# Fitting a nanobody to the helices of a phage connector protein

How can a binder cover a helical surface that mixes greasy side chains with acidic and polar ones, without stranding those polar groups away from water? That was the problem posed by this site on a phage gp6-like head-tail connector protein from Enterobacterales.

Target sequence: MRTTRVTLRLSRAVSDVMLDDIKAIIPADALQVFINQLDETHYATLECIQTEQNCSLIASALVVWRLLGHIKSLTYRNGDVLRDVSDASQFQIFTMLRAPLTVLAVH

Starting nanobody (VHH) sequence: QVQLQESGGGLVQAGGSLRLSCAVSGITFSGLYMYWYRQAPGKQRELVAIISLQGVTRYADSAKGRFTISRDNTKNTVYLQMDNLKPEDTAVYYCNALRGLDSYWGQGTQVTVSS

Co-folded model of the target and the binder:
Amino acid sequence: MRTTRVTLRLSRAVSDVMLDDIKAIIPADALQVFINQLDETHYATLECIQTEQNCSLIASALVVWRLLGHIKSLTYRNGDVLRDVSDASQFQIFTMLRAPLTVLAVH
Amino acid sequence: QVQLQESGGGLVQAGGSLRLSCAVSGITFSGLYMYWYRQAPGKQRELVAIISLQGVTRYADSAKGRFTISRDNTKNTVYLQMDNLKPEDTAVYYCNALRGLDSYWGQGTQVTVSS
């Protein structure tokens, strides 16, 4: 059975502050982390199993780190849809993270 | 049952210090983002400080340089050290916790700063 995953693409700056939080709250067997040391804009790629719990925890982390002043933009991609969602509410972010084939870029 | 219990409030003279504590039970504390808010009479509740899971902090402009939020995961407690207190710091102080879509509030502790 294929397990659906959400993708987060983190800048280096966001990775430096938020990656440890994500690793602390998401079970290790639900999370894969890939580092591209040469790409400051898409430094870390996180693939996470899209359970309701995992998506809710990621959404809270994103909102908190935005409130802490460490996230300047959020960009949603799903197929051909590309949107700036930097001002999305926590529930809107949660809903986006639950959608199939979602990629969320966090800068 | 999740419980947040503030303590350490009271009456203090301007220029004095207080340390607030918020003890958390009924939930895994290390996974909680923790906040302090305050509400003065006739005013809206305002954020004072926030602390991440790993100890990164941010303060409201009114608290910056005078207040320090900290956490002790071994005691399931978040603290607010308040120094150089001013009469305008008089308020009920609330701790707040966030995990996923769930938010939990304490009942508040009164801080009164006399001139």

All structures and outcomes were computed, with each effect judged from a predicted interface rather than measured. Numbering runs sequentially along each chain, not by an antibody scheme. Every mutation was made in the nanobody, and the residues it is said to touch belong to the target.

## L53M and T57V

In CDR2, Leu53 rested against the target's Asp21, while Thr57 only grazed Leu68. For this mutant, predicted binding strength shrank relative to the starting design.

Met53 added contact with Ile25, and Val57 still only grazed Leu68. The binder gained hydrogen bonds elsewhere, but its Ile50 left Leu68 and its Gln54 left Asp20. These mixed changes did not explain the decline.

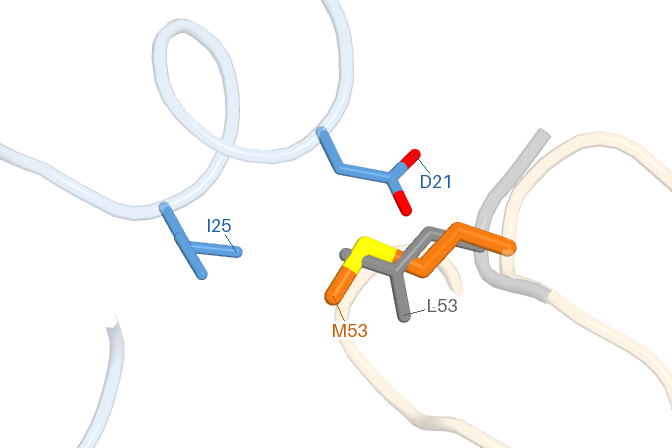
L53M near Asp21 and Ile25, with the old side chain gray, the new one orange and target residues blue. Dashes in these pictures mark polar contacts in a single prediction; the discussion ignores those that don't recur across predictions.

## Q54Y and R99S

Gln54 in CDR2 lay against the target's Asp20, and Arg99 in CDR3 against Leu57. The mutant was predicted to bind far more loosely than the starting design.

The model could not place it reliably. A bulky ring at 54 or lost packing at 99 could have been responsible.

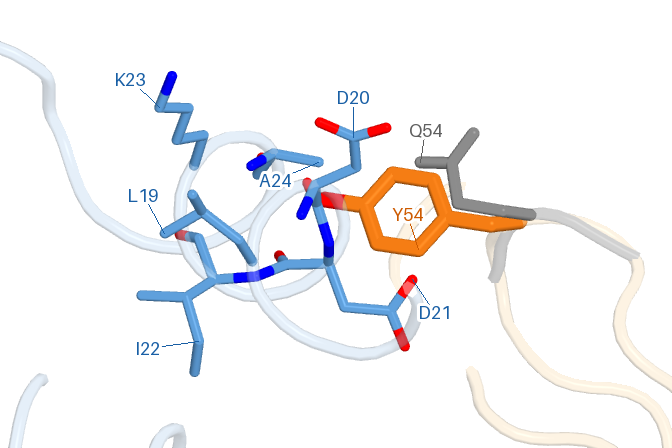
Q54Y, overlaid on the earlier pose, near Asp20, Asp21 and Ala24.

## Y33K

Tyr33 in CDR1 hydrogen-bonded to the target's Asp21 and packed against Asp21, Ala61 and Val64. Relative to the starting design, Y33K greatly weakened the predicted association.

No dependable binding arrangement emerged. Lysine can pair with an aspartate, but its flexible chain was probably a poor substitute for a ring lying across nonpolar residues.

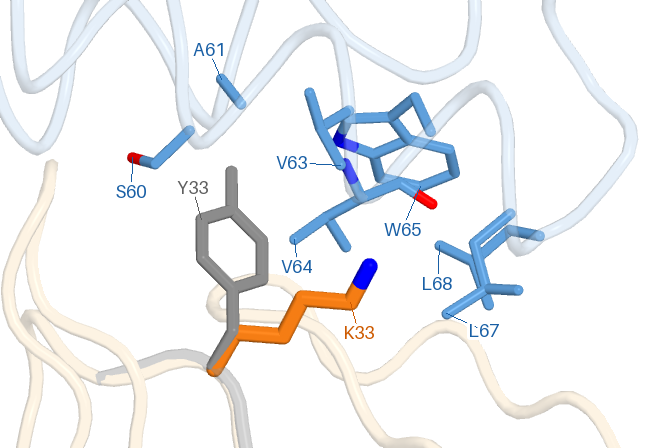
Y33K, overlaid on the earlier pose, near Ala61, Val64 and Trp65.

## L98D

Leu98 in CDR3 sat against the target's Ser60. Set against the starting design, the mutant was expected to bind much more weakly.

Asp98 hardly reached Ser60, the binder's Gly100 lost its backbone hydrogen bond to that serine, and Gln54 left Asp20. A short, charged side chain probably filled less space and was costly to shield from water.

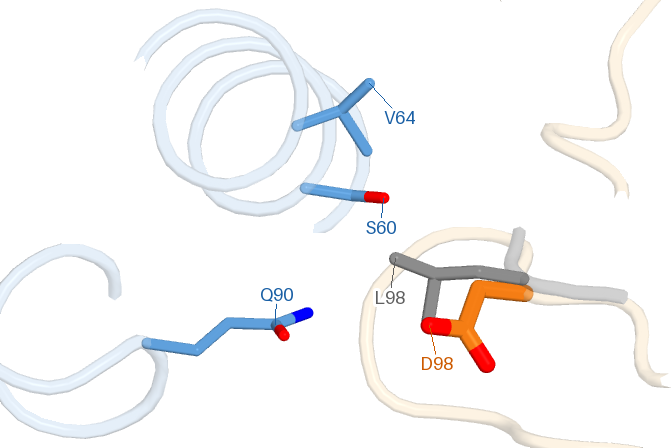
L98D with Ser60, Val64 and Gln90.

## S52G and L101M

Ser52 in CDR2 touched the target's Trp65, while Leu101 in CDR3 packed against Ser56, Gln90 and Phe94. The binder carrying both mutations underperformed the starting design in predicted binding.

Gly52 kept no lasting contact. Met101 retained leucine's partners, reached Phe91 and formed a backbone hydrogen bond to Ser56, while the binder's Gln54 traded Asp20 for a hydrogen bond to Asp21. Losing the Trp65 contact may have outweighed the gains, although neither mutation was tested alone.

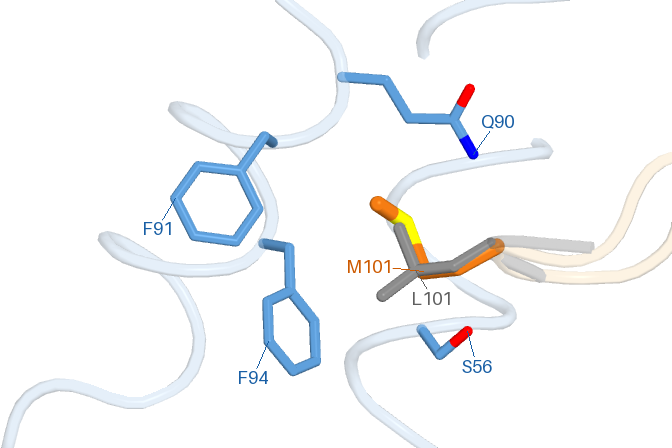
L101M with Ser56, Gln90, Phe91 and Phe94.

## G31L

Gly31 in CDR1 had no consistent contact with the target. With leucine there, the computed binding outlook improved over the starting design, and G31L was carried forward.

Leu31 brushed the target's Ala24 and Ile25, while the binder's Gln54 eased away from Asp20. Covering a little nonpolar surface or stiffening the loop may have helped, but such light contacts were an incomplete explanation.

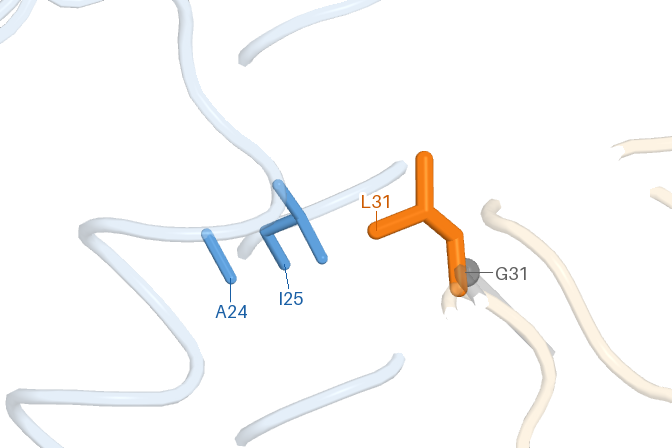
G31L beside Ala24 and Ile25.

## R58Q

Arg58 in CDR2 hydrogen-bonded to the backbone of the target's Leu67 and leaned on Leu68. For the R58Q mutant, predicted binding strength fell below that of the best design so far.

Gln58 kept the packing but lost the hydrogen bond. A backbone carbonyl near a helix end often welcomes a long, positively charged donor, and glutamine was probably too short or too weak a partner.

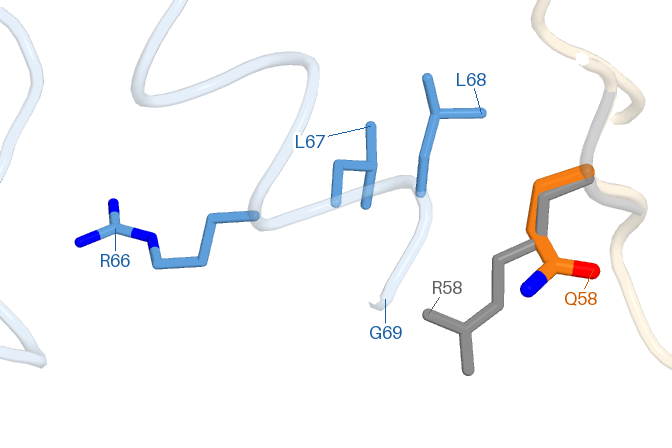
R58Q near Leu67 and Leu68.

## Y33S and L98Q

Tyr33 spanned the target's Asp21, Ala61 and Val64, and Leu98 covered Ser60. This mutant was predicted to bind far more loosely than the best design so far.

Its position on the target was uncertain. Both replacements removed hydrophobic surface, and serine's hydroxyl probably could not reach as far as tyrosine's, but their effects could not be separated.

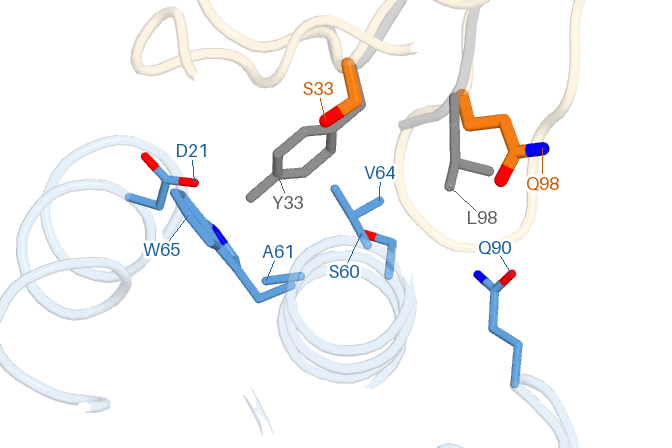
Y33S and L98Q, overlaid on the earlier pose, near Asp21, Ser60 and Val64.

## R99Y and L101M

Arg99 lay on the target's Leu57, and Leu101 met Ser56, Gln90 and Phe94. Relative to the best design so far, the pair strengthened the predicted association, and both mutations were kept.

Tyr99 stayed on Leu57 and hydrogen-bonded to Gln53. Met101 again added Phe91 and the backbone bond to Ser56, although the binder's Gly100 lost its bond to Ser60. A ring against leucine and a flexible thioether among phenylalanines were both plausible gains. Met101's presence here also cast more suspicion on S52G in the earlier pairing.

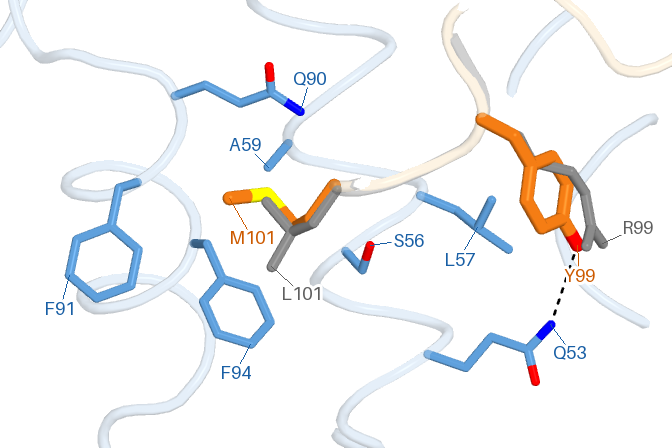
R99Y and L101M with Gln53, Ser56, Leu57, Phe91 and Phe94.

## Q54K, V56A and R58K

In CDR2, Gln54 now only skimmed the target's Asp20 and Asp21, Val56 touched Trp65, and Arg58 engaged Leu67 and Leu68. Set against the best design so far, the mutant was expected to bind tighter, and all three mutations were carried forward.

Lys54 formed a salt bridge with Asp20. Ala56 still touched Trp65, and Lys58 preserved both the backbone hydrogen bond and the packing. The new charge pair was an attractive explanation, but no mutant isolated it.

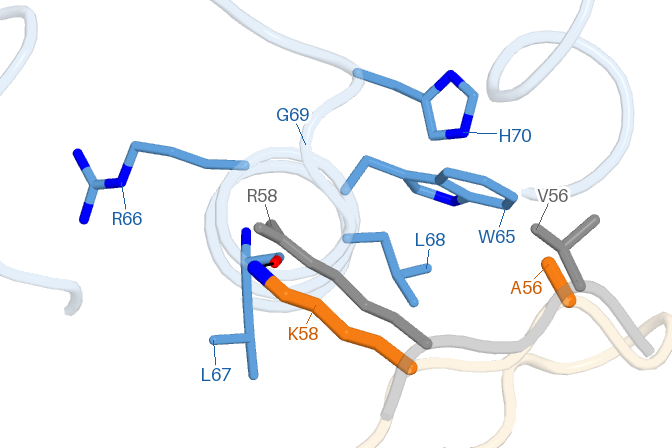
V56A and R58K near Trp65, Leu67 and Leu68.

## M101W

Met101 packed against the target's Ser56, Gln90, Phe91 and Phe94, with a backbone hydrogen bond to Ser56. The binder carrying M101W underperformed the best design so far in predicted binding.

Trp101 touched the same residues but lost that bond. The binder's Tyr99 also lost its bond to Gln53, while Leu31 settled against Ala24. The large, rigid indole may have nudged CDR3 out of position.

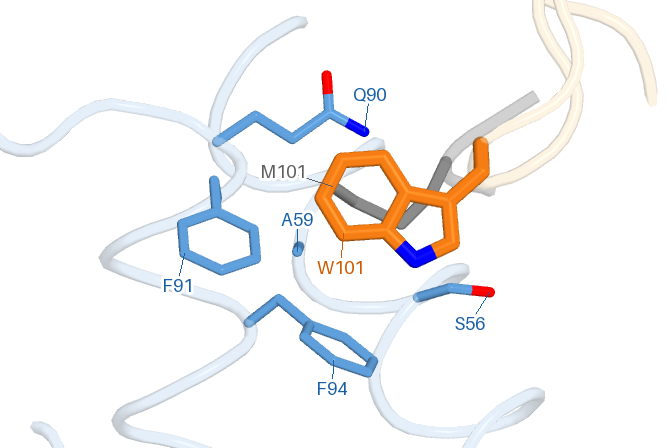
M101W among Ser56, Gln90, Phe91 and Phe94.

## L31M and L53F

Leu31 lightly touched the target's Ala24 and Ile25, and Leu53 rested on Asp21. The mutant's computed binding outlook was poorer than that of the best design so far.

Met31 and Phe53 both packed against Ile25, and Phe53 kept Asp21. As with Met53, reaching Ile25 came without a predicted benefit, and the contacts did not show why.

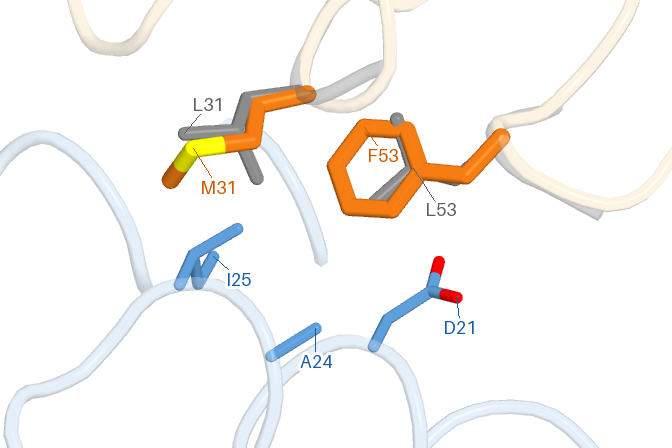
L31M and L53F near Asp21, Ala24 and Ile25.

## I50F and L98F

Ile50 in CDR2 packed against the target's Leu67, and Leu98 against Ser60. For this mutant, predicted binding strength dropped far below that of the best design so far.

The model gave no trustworthy placement. Both positions stayed hydrophobic, so shape was the likelier problem, with either ring perhaps too bulky for its space.

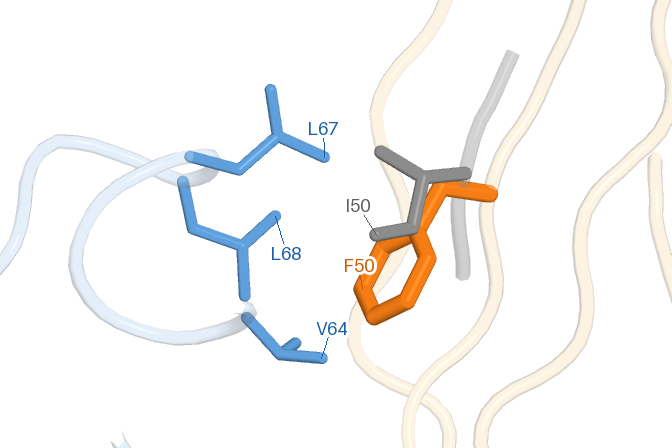
I50F near Val64, Leu67 and Leu68.

## Y99H

Tyr99 lay on the target's Leu57 and hydrogen-bonded to Gln53. The mutant was predicted to bind about as tightly as the best design so far, which retained Tyr99.

His99 kept the packing without the hydrogen bond. This suggested that the bond added little and that a smaller ring covered Leu57 adequately.

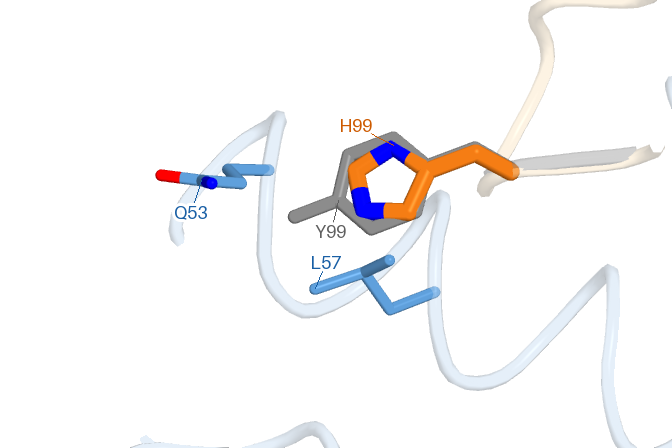
Y99H with Gln53 and Leu57.

## Y33Q, T57V and M101N

Tyr33 bridged the target's Asp21, Ala61 and Val64, Thr57 grazed Leu68, and Met101 reached Phe91 and Phe94. Relative to the best design so far, these mutations sharply weakened the predicted association.

No reliable complex emerged. Polar amides had replaced two well-packed side chains, a likely cost, although the blame could not be apportioned.

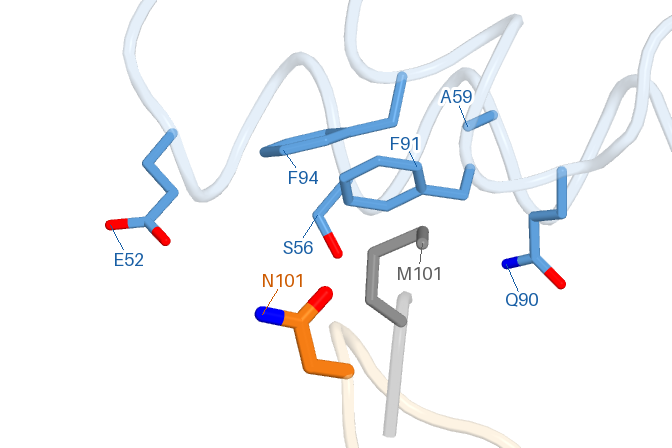
M101N, overlaid on the earlier pose, near Ser56, Gln90, Phe91 and Phe94.

## Y33L

Tyr33 combined a hydrogen bond to the target's Asp21 with packing on Ala61 and Val64. Set against the best design so far, the leucine mutant was expected to bind much more weakly.

Its placement was again uncertain. Neither charge nor hydrophobicity alone had replaced tyrosine, suggesting that the site favored a flat ring tipped with a hydroxyl.

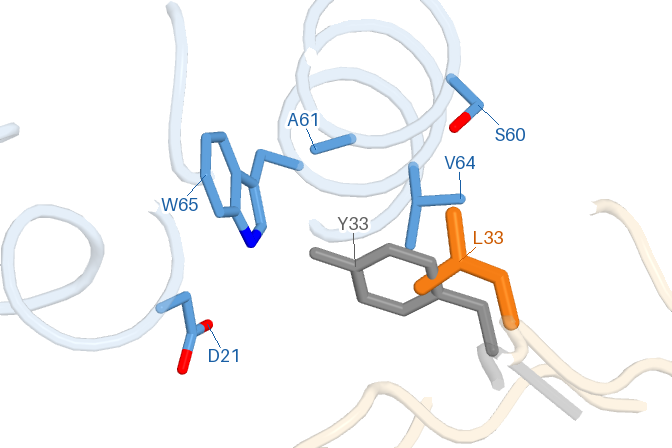
Y33L near Asp21, Ala61 and Val64.

## L31I, L53F and G100N

Leu31 brushed the target's Ala24 and Ile25, Leu53 touched Asp21, and the backbone of Gly100 hydrogen-bonded to Gln90. The binder carrying these mutations fell far short of the best design so far in predicted binding.

Ile31 and Phe53 reached Ile25, while Asn100 kept the Gln90 bond and touched Leu57. The binder's Ile50 gained Leu68, but its framework Leu47 left Leu67 and Met101 lost its bond to Ser56. Replacing glycine may have strained CDR3, though G100N was never tested alone.

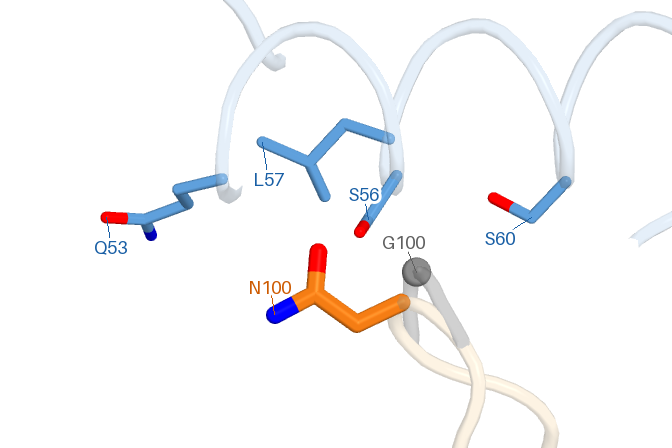
G100N near Gln53, Ser56, Leu57 and Ser60.

## What this target wants from a binder

The best design overall carried G31L, Q54K, V56A, R58K, R99Y and L101M. It had a confidently modelled interface and was predicted to bind far better than the starting nanobody.

Final sequence: QVQLQESGGGLVQAGGSLRLSCAVSGITFSLLYMYWYRQAPGKQRELVAIISLKGATKYADSAKGRFTISRDNTKNTVYLQMDNLKPEDTAVYYCNALYGMDSYWGQGTQVTVSS

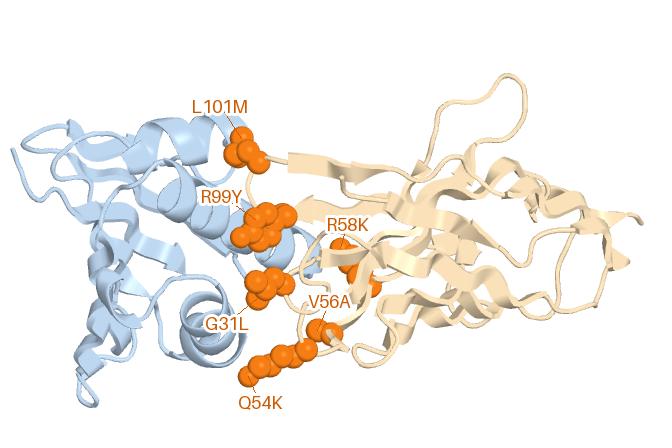
The final complex, with the target pale blue, the binder pale orange and side chains that differ from the start as orange spheres.

The predictions favored tyrosine at binder position 33, joining the target's Asp21 to the nonpolar Ala61 and Val64, and leucine at 98 over Ser60. Leucine was also preferred to glycine at 31.

Along CDR2, they favored a long, positive donor at 58 for the target's Leu67 backbone. Less directly, they supported lysine at 54 facing Asp20, small side chains at 52 and 56 against Trp65, and aliphatic residues at 50 and 53. In CDR3, the favored designs had tyrosine or histidine at 99 over Leu57, glycine at 100, and methionine at 101 against Phe91 and Phe94.

The predictions argued against replacing Tyr33, putting aspartate at 98, glutamine at 58 or tryptophan at 101. Combined mutations also cautioned against glycine at 52 and extra bulk at 50, 53, 98 or 100, where a close fit probably mattered more than added contact.